# Changing a minibinder against a leucine-rich repeat protein

The target is a leucine-rich repeat domain-containing protein from a Chlamydiota bacterium.

Target sequence: MNINSIIKIWERIQNDYPRLLDYPDFTQLEDETCSAIIEKFDVWTKKNKDNISRLHLDILNLKYLPEAIGNLSKLECLWLGNNQISTLPETLGNLRNLKKLWLGNNPIGTLPENVEKFIKSIEEKD

Starting minibinder: QPYMSSSNYSEEYIERKAEELGKKASPEEIREVIREMREQGVDEKKVDLFKSYAHHAEFKRELAAQ

The two are predicted to dock like this:
Amino acid sequence: MNINSIIKIWERIQNDYPRLLDYPDFTQLEDETCSAIIEKFDVWTKKNKDNISRLHLDILNLKYLPEAIGNLSKLECLWLGNNQISTLPETLGNLRNLKKLWLGNNPIGTLPENVEKFIKSIEEKD
Amino acid sequence: QPYMSSSNYSEEYIERKAEELGKKASPEEIREVIREMREQGVDEKKVDLFKSYAHHAEFKRELAAQ
């Protein structure tokens, strides 16, 4: 798991949602294990899930989208354009309120069947 | 006068133009620029780059208005 993607996403969220609580000290986070960072982000997203309806994660040089994004059940719009993402987590299907998903200019390869069906269901509603 | 072809849309130019429009143009005006880029044969990767910068600037403008 590439933890740099988690750190980039978390910092972008702080930039766009500066009033949410319990952001980590990112300088201290770099000294932690990958598993600790993954767990902290999972806990944080569950705690703040009701306060995040739109995420703009374009142009962050992301290689992965962490599974914890699926915790943000109120998310209605997810922009992931212009990254290096080749696959998506199965937890993406937990985003039942998602109305807009944009993946332009990513090297998307073979997706899990449930993820592919989920994405198509969003495109058909547009 | 300089000829504007699809090859003249540098990534730096696209970033600056998209951010400028996203800060003040309507969503309809932005869609029209995208349509023009496609009519001129601009590469879809560059169109996608424009969309990313423009939408993020729009989003930041909306957040600042709160």

All structures and binding outcomes here are computed predictions, not laboratory measurements.

1. What happens when binder leucine 49 changes to asparagine and tyrosine 53 to valine? Both sit in the third helix, with unknown contacts because the starting design cannot be placed reliably on the target. The variant is expected to be a weaker binder. Its placement is also uncertain, so contacts cannot explain the loss, and the start remains the working design.

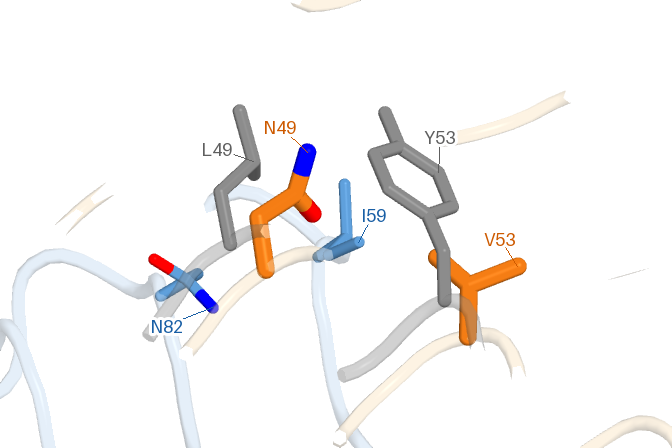
Leucine 49 to asparagine and tyrosine 53 to valine, with old side chains in gray, new ones in orange, and target Ile59 and Asn82 in blue. Here and below, any dashes link polar atoms that lie close in one sampled model; the text follows the consensus of the predictions, so the two can differ.

2. Does changing histidine 56 to threonine matter? This binder histidine lies further along the same helix, with no established partners. Predicted binding stays about the same. The smaller side chain leaves the binding position unresolved, and the change is dropped.

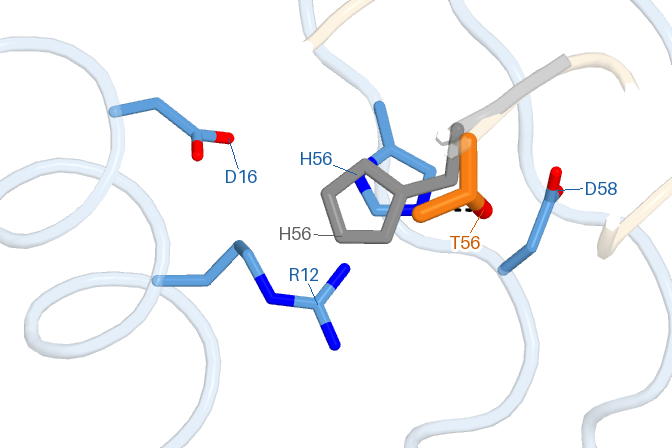
Binder histidine 56 to threonine, with target Arg12, Asp16, His56 and Asp58.

3. What about binder lysine 45 to valine together with lysine 51 to arginine? Neither third-helix lysine has contacts that can be assigned. The variant is expected to bind about as well as the working design. Removing one positive charge and reshaping another yields no clear interface, and both lysines stay.

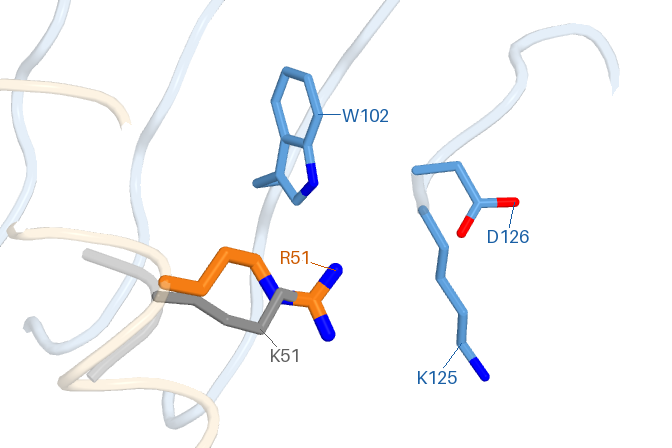
Lysine 51 to arginine, with target Trp102, Lys125 and Asp126.

4. How does the binder respond to aspartate 48 to isoleucine and serine 52 to tyrosine? The original residues lie a turn apart on the third helix, their partners unknown. A weaker binder is expected, and neither change is kept. Both add bulk, but without a dependable complex there is no telling whether crowding is responsible.

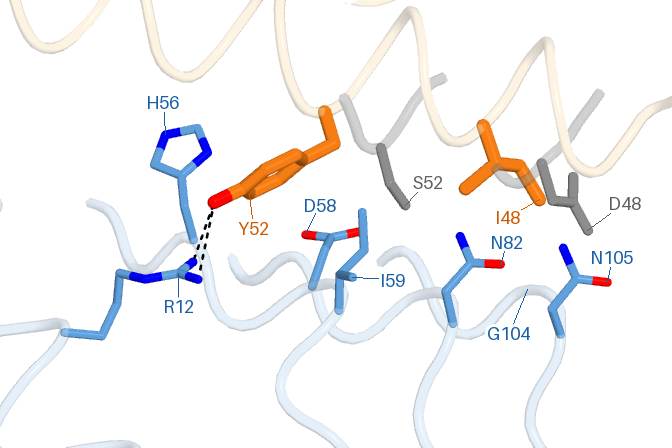
Serine 52 to tyrosine and aspartate 48 to isoleucine, with target residues including Asp58, Ile59, Asn82 and Asn105.

5. What if the only change is binder serine 52 to arginine? The serine's contacts are again undefined. This variant is expected to be a weaker binder and is set aside. It has no trustworthy placement, though the result suggests that a long, positive side chain suits this position less than a small, neutral one.

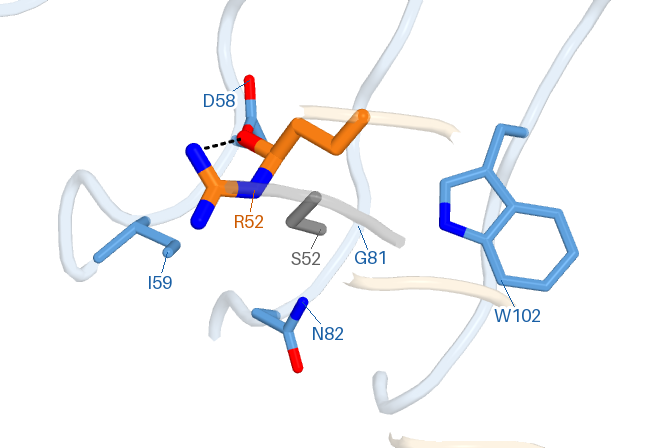
Serine 52 to arginine, with target Asp58, Ile59, Gly81, Asn82 and Trp102.

6. What comes of changing binder phenylalanine 59 to alanine? The ring sits late in the third helix, and what it touches in the starting design is unclear. The variant is expected to bind more weakly, so phenylalanine stays. Losing a broad nonpolar surface may cost packing, but there are no reliable contacts to confirm it.

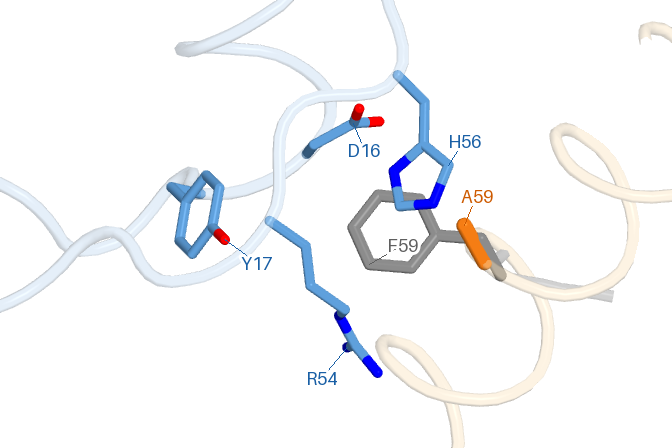
Phenylalanine 59 to alanine, with target Asp16, Tyr17, Arg54 and His56.

7. What does binder aspartate 48 to asparagine do? The aspartate is negatively charged and has no known partner. The variant is expected to be a stronger binder and becomes the working design. The complex is now modelled with confidence: binder Asn48 rests against target Trp102 and Asn105, hydrogen bonds to Asn105, and makes a backbone hydrogen bond with target Asn82. Asparagine keeps roughly the same shape while losing the charge and gaining a hydrogen bond donor, which probably suits this uncharged patch.

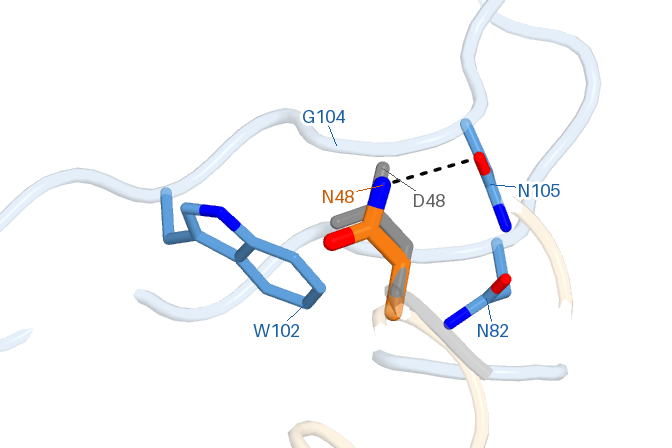
Aspartate 48 to asparagine, with target Asn82, Trp102, Gly104 and Asn105.

8. How does binder histidine 56 to tyrosine fare? In the working design, this histidine lies against target Arg12 and His56 and hydrogen bonds to target Asp16. The variant is expected to be a much stronger binder, and the change is carried forward. Tyr56 retains those contacts, packs against Asp16 as well, and adds a hydrogen bond to target Asn15. Binder Lys60 also gains a hydrogen bond to the Asn15 backbone. The longer aromatic side chain, tipped with a hydroxyl, seems to reach this target helix better.

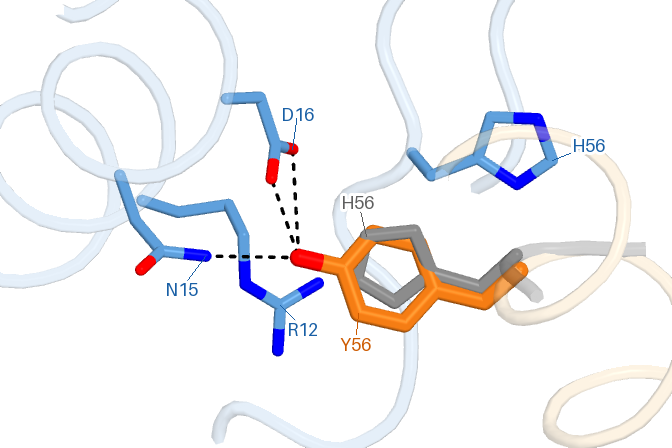
Binder histidine 56 to tyrosine, with target Arg12, Asn15, Asp16 and His56.

9. What follows from binder leucine 49 to isoleucine plus tyrosine 56 to phenylalanine? Leu49 touches target Ile59 and Asn82, while Tyr56 combines ring packing with hydrogen bonds to target Asn15 and Asp16. A much weaker binder is expected, and the pair is discarded. The complex can no longer be modelled reliably. Phenylalanine lacks the hydrogen bonding hydroxyl, and isoleucine branches nearer the backbone and favors helices less, so either or both could be responsible.

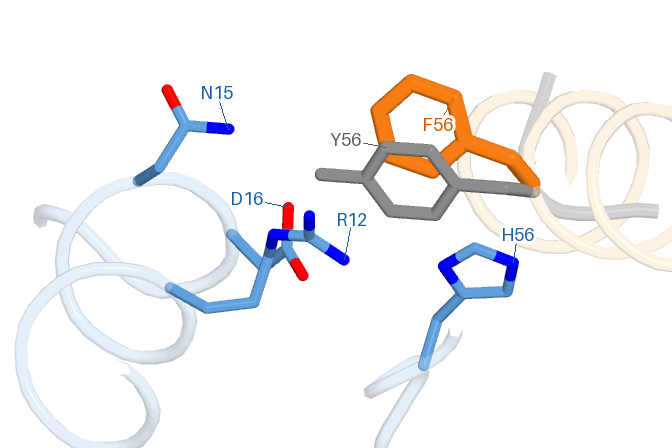
Binder tyrosine 56 to phenylalanine, with target Arg12, Asn15, Asp16 and His56.

10. Do binder serine 6 to alanine and arginine 31 to glutamate make a difference? Ser6 is in a loop and Arg31 in the second helix, and neither touches the target consistently. The variant is expected to be a stronger binder, so both changes join the working design. The new residues make no lasting target contacts either, leaving the gain unexplained. An effect on the binder's fold or overall charge is possible, and neither change can be credited alone.

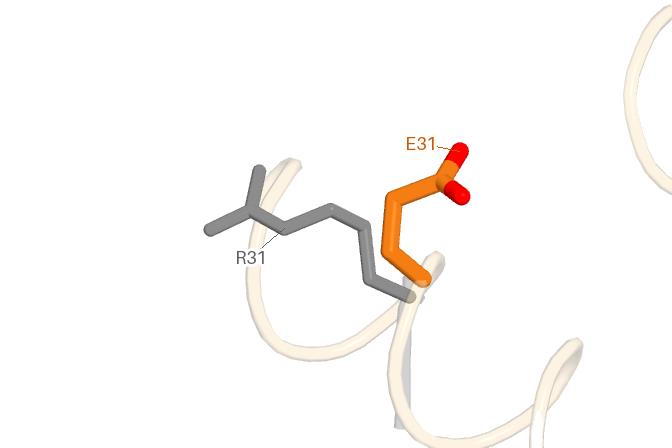
Arginine 31 to glutamate, with no target residue near enough to show.

11. What is the effect of binder leucine 49 to tryptophan with lysine 60 to histidine? Leu49 now leans on target Ile59, and Lys60 forms a salt bridge with target Asp16 alongside its bond to the Asn15 backbone. The variant is expected to be a much weaker binder and is not kept. Its position on the target becomes uncertain. Tryptophan may be too large, while the shorter, mostly neutral histidine is unlikely to preserve the salt bridge.

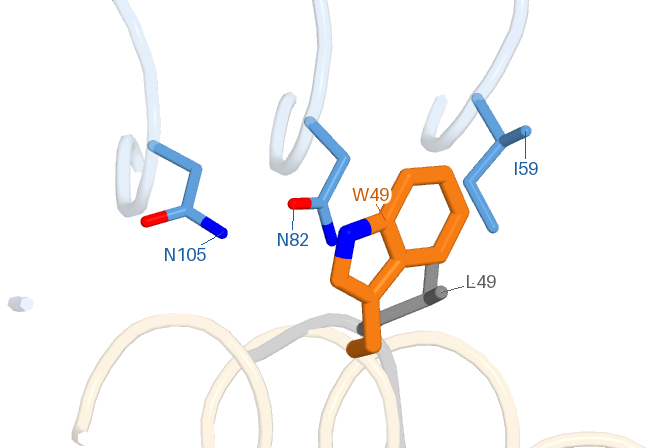
Leucine 49 to tryptophan, with target Ile59, Asn82 and Asn105.

12. How about binder serine 52 to alanine and glutamate 58 to tyrosine? Ser52 hydrogen bonds to target Asp58 and Asn82 and fits against Asp58 and Ile59, while binder Glu58, also in the third helix, forms a salt bridge with target Arg54. The variant is expected to be a weaker binder, so the working design stands. Ala52 touches target Asp58, Ile59 and Trp102 without the hydrogen bonds, and Tyr58 finds no stable partner. Binder Lys45 and Asn48 also lose their hydrogen bonds to target Asn105. The missing serine hydroxyl is a plausible cause, although this pair does not isolate it.

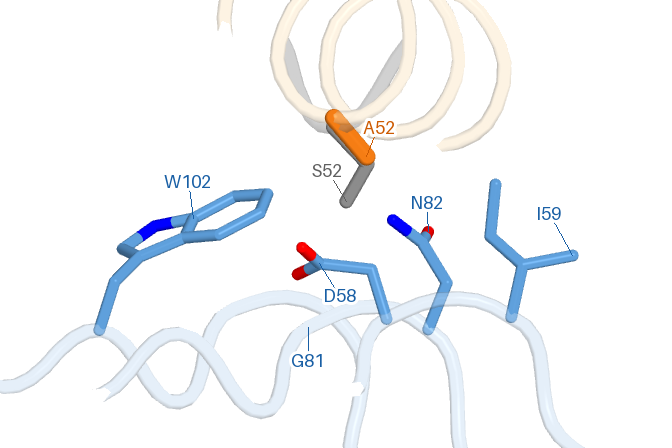
Serine 52 to alanine, with target Asp58, Ile59, Gly81, Asn82 and Trp102.

13. What happens with binder tyrosine 3 to phenylalanine and tyrosine 56 to lysine? Tyr3 lies in a loop without persistent target contacts, whereas Tyr56 engages target Arg12, Asn15, Asp16 and His56. The result is expected to be a much weaker binder, and both tyrosines stay. No dependable binding arrangement remains. The change at 56 is the likelier cause, since it removes the ring and could bring a positive charge close to Arg12, but the loop change may contribute.

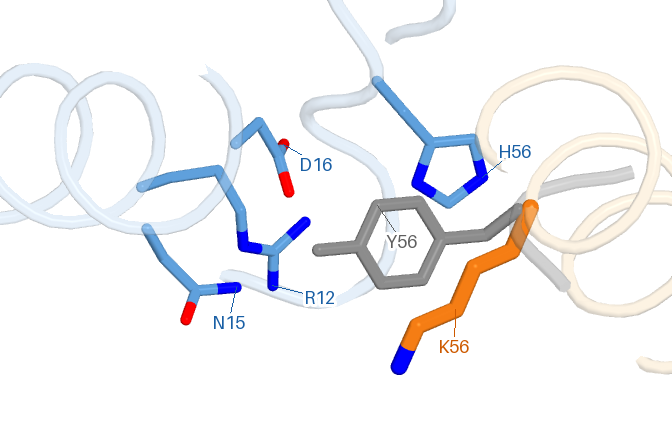
Binder tyrosine 56 to lysine, with target Arg12, Asn15, Asp16 and His56.

14. Where does binder glutamate 44 to glutamine lead? This third-helix glutamate only grazes target Asn105. Expected binding is essentially unchanged, and the change is not adopted. Glutamine makes the same marginal contact, suggesting that the charge matters little at this edge of the interface.

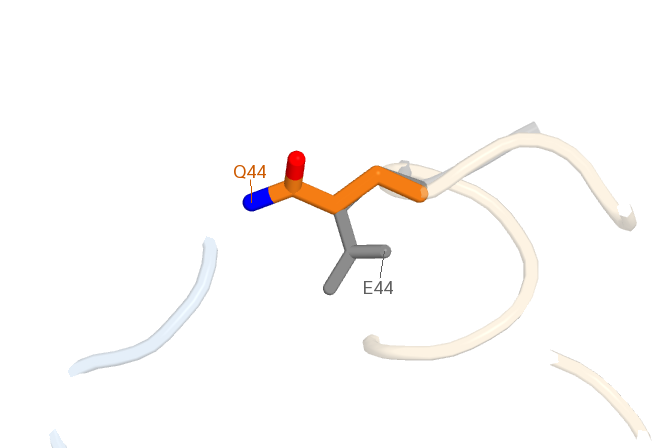
Glutamate 44 to glutamine, with no target residue close enough to be drawn.

15. What if binder phenylalanine 59 changes to aspartate and lysine 60 to arginine? Phe59 nestles against target Asp16, Tyr17, Arg54 and His56, and Lys60 bonds to target Asp16 and the Asn15 backbone. The variant is expected to be a much weaker binder and is dropped. It cannot be placed with confidence. Aspartate removes the ring and may repel Asp16, a reading that fits the earlier loss with alanine, though arginine's share is unknown.

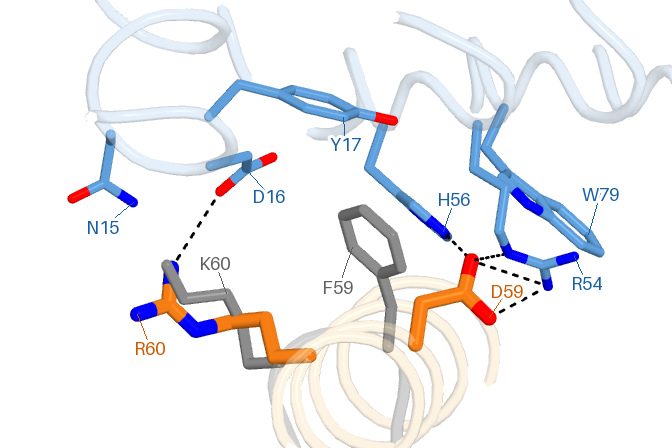
Phenylalanine 59 to aspartate and lysine 60 to arginine, with target Asn15, Asp16, Tyr17, Arg54, His56 and Trp79.

16. How does binder serine 52 to aspartate turn out? The serine sits against target Asp58 and Ile59, hydrogen bonding to Asp58 and Asn82. A much weaker binder is expected, so serine is retained. Asp52 hydrogen bonds to target Asn82 and Trp102 and touches target Gly81 and Asp58, which brings two negative charges together. Their repulsion probably outweighs the hydrogen bonds.

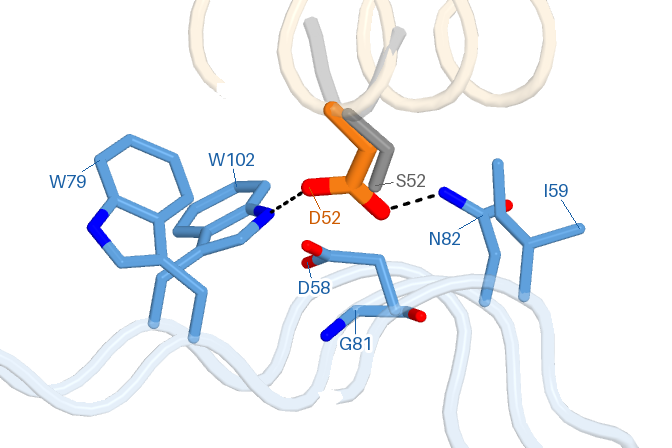
Serine 52 to aspartate, with target Asp58, Ile59, Trp79, Gly81, Asn82 and Trp102.

17. What does binder glutamate 58 to alanine do? The glutamate forms a salt bridge with target Arg54. The variant is expected to be about as strong a binder as the working design, which stays as it is. Ala58 has no regular target contact. The hydrogen bonds from binder Lys45 and Asn48 to target Asn105 also disappear, as does the packing of binder Leu49 against target Ile59. These losses do not explain the unchanged outcome, but tolerating them points toward position 52 as the likelier problem in variant 12.

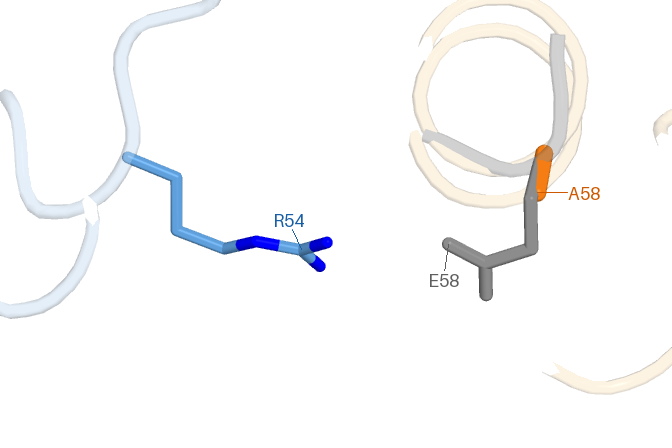
Glutamate 58 to alanine, with target Arg54.

The best design overall is variant 10, which is expected to be a much stronger binder than the start and has a confidently modelled interface. It carries serine 6 to alanine, arginine 31 to glutamate, aspartate 48 to asparagine and histidine 56 to tyrosine.

Final sequence: QPYMSASNYSEEYIERKAEELGKKASPEEIEEVIREMREQGVDEKKVNLFKSYAHYAEFKRELAAQ

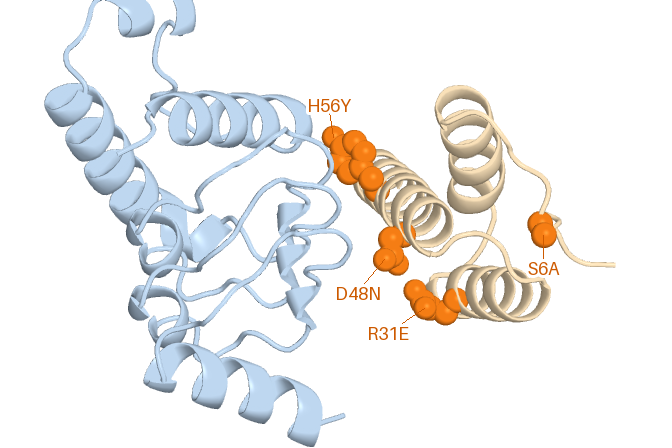
The final complex, with the target in pale blue, the binder in pale orange, and side chains that differ from the start as orange spheres.

For this target, the predictions favor an interface carried by the binder's third helix, especially positions 48, 52, 56 and 59. They prefer a neutral amide at 48, against target Trp102 and Asn105, and a small hydrogen bonding serine at 52, beside target Asp58. Tyrosine at 56, offering both a ring and a hydroxyl, gives the largest predicted gain, and phenylalanine at 59 supplies broad packing nearby. Leucine at 49 and lysine at 60 also appear worth keeping, although they are changed only in pairs.

The negative charges at binder positions 44 and 58 each look dispensable, while Ala6 and Glu31 are favored as a pair for unclear reasons. The predictions argue against negative charge at 48 or 52, bulky side chains at 52, giving up tyrosine at 56, and removing the ring at 59.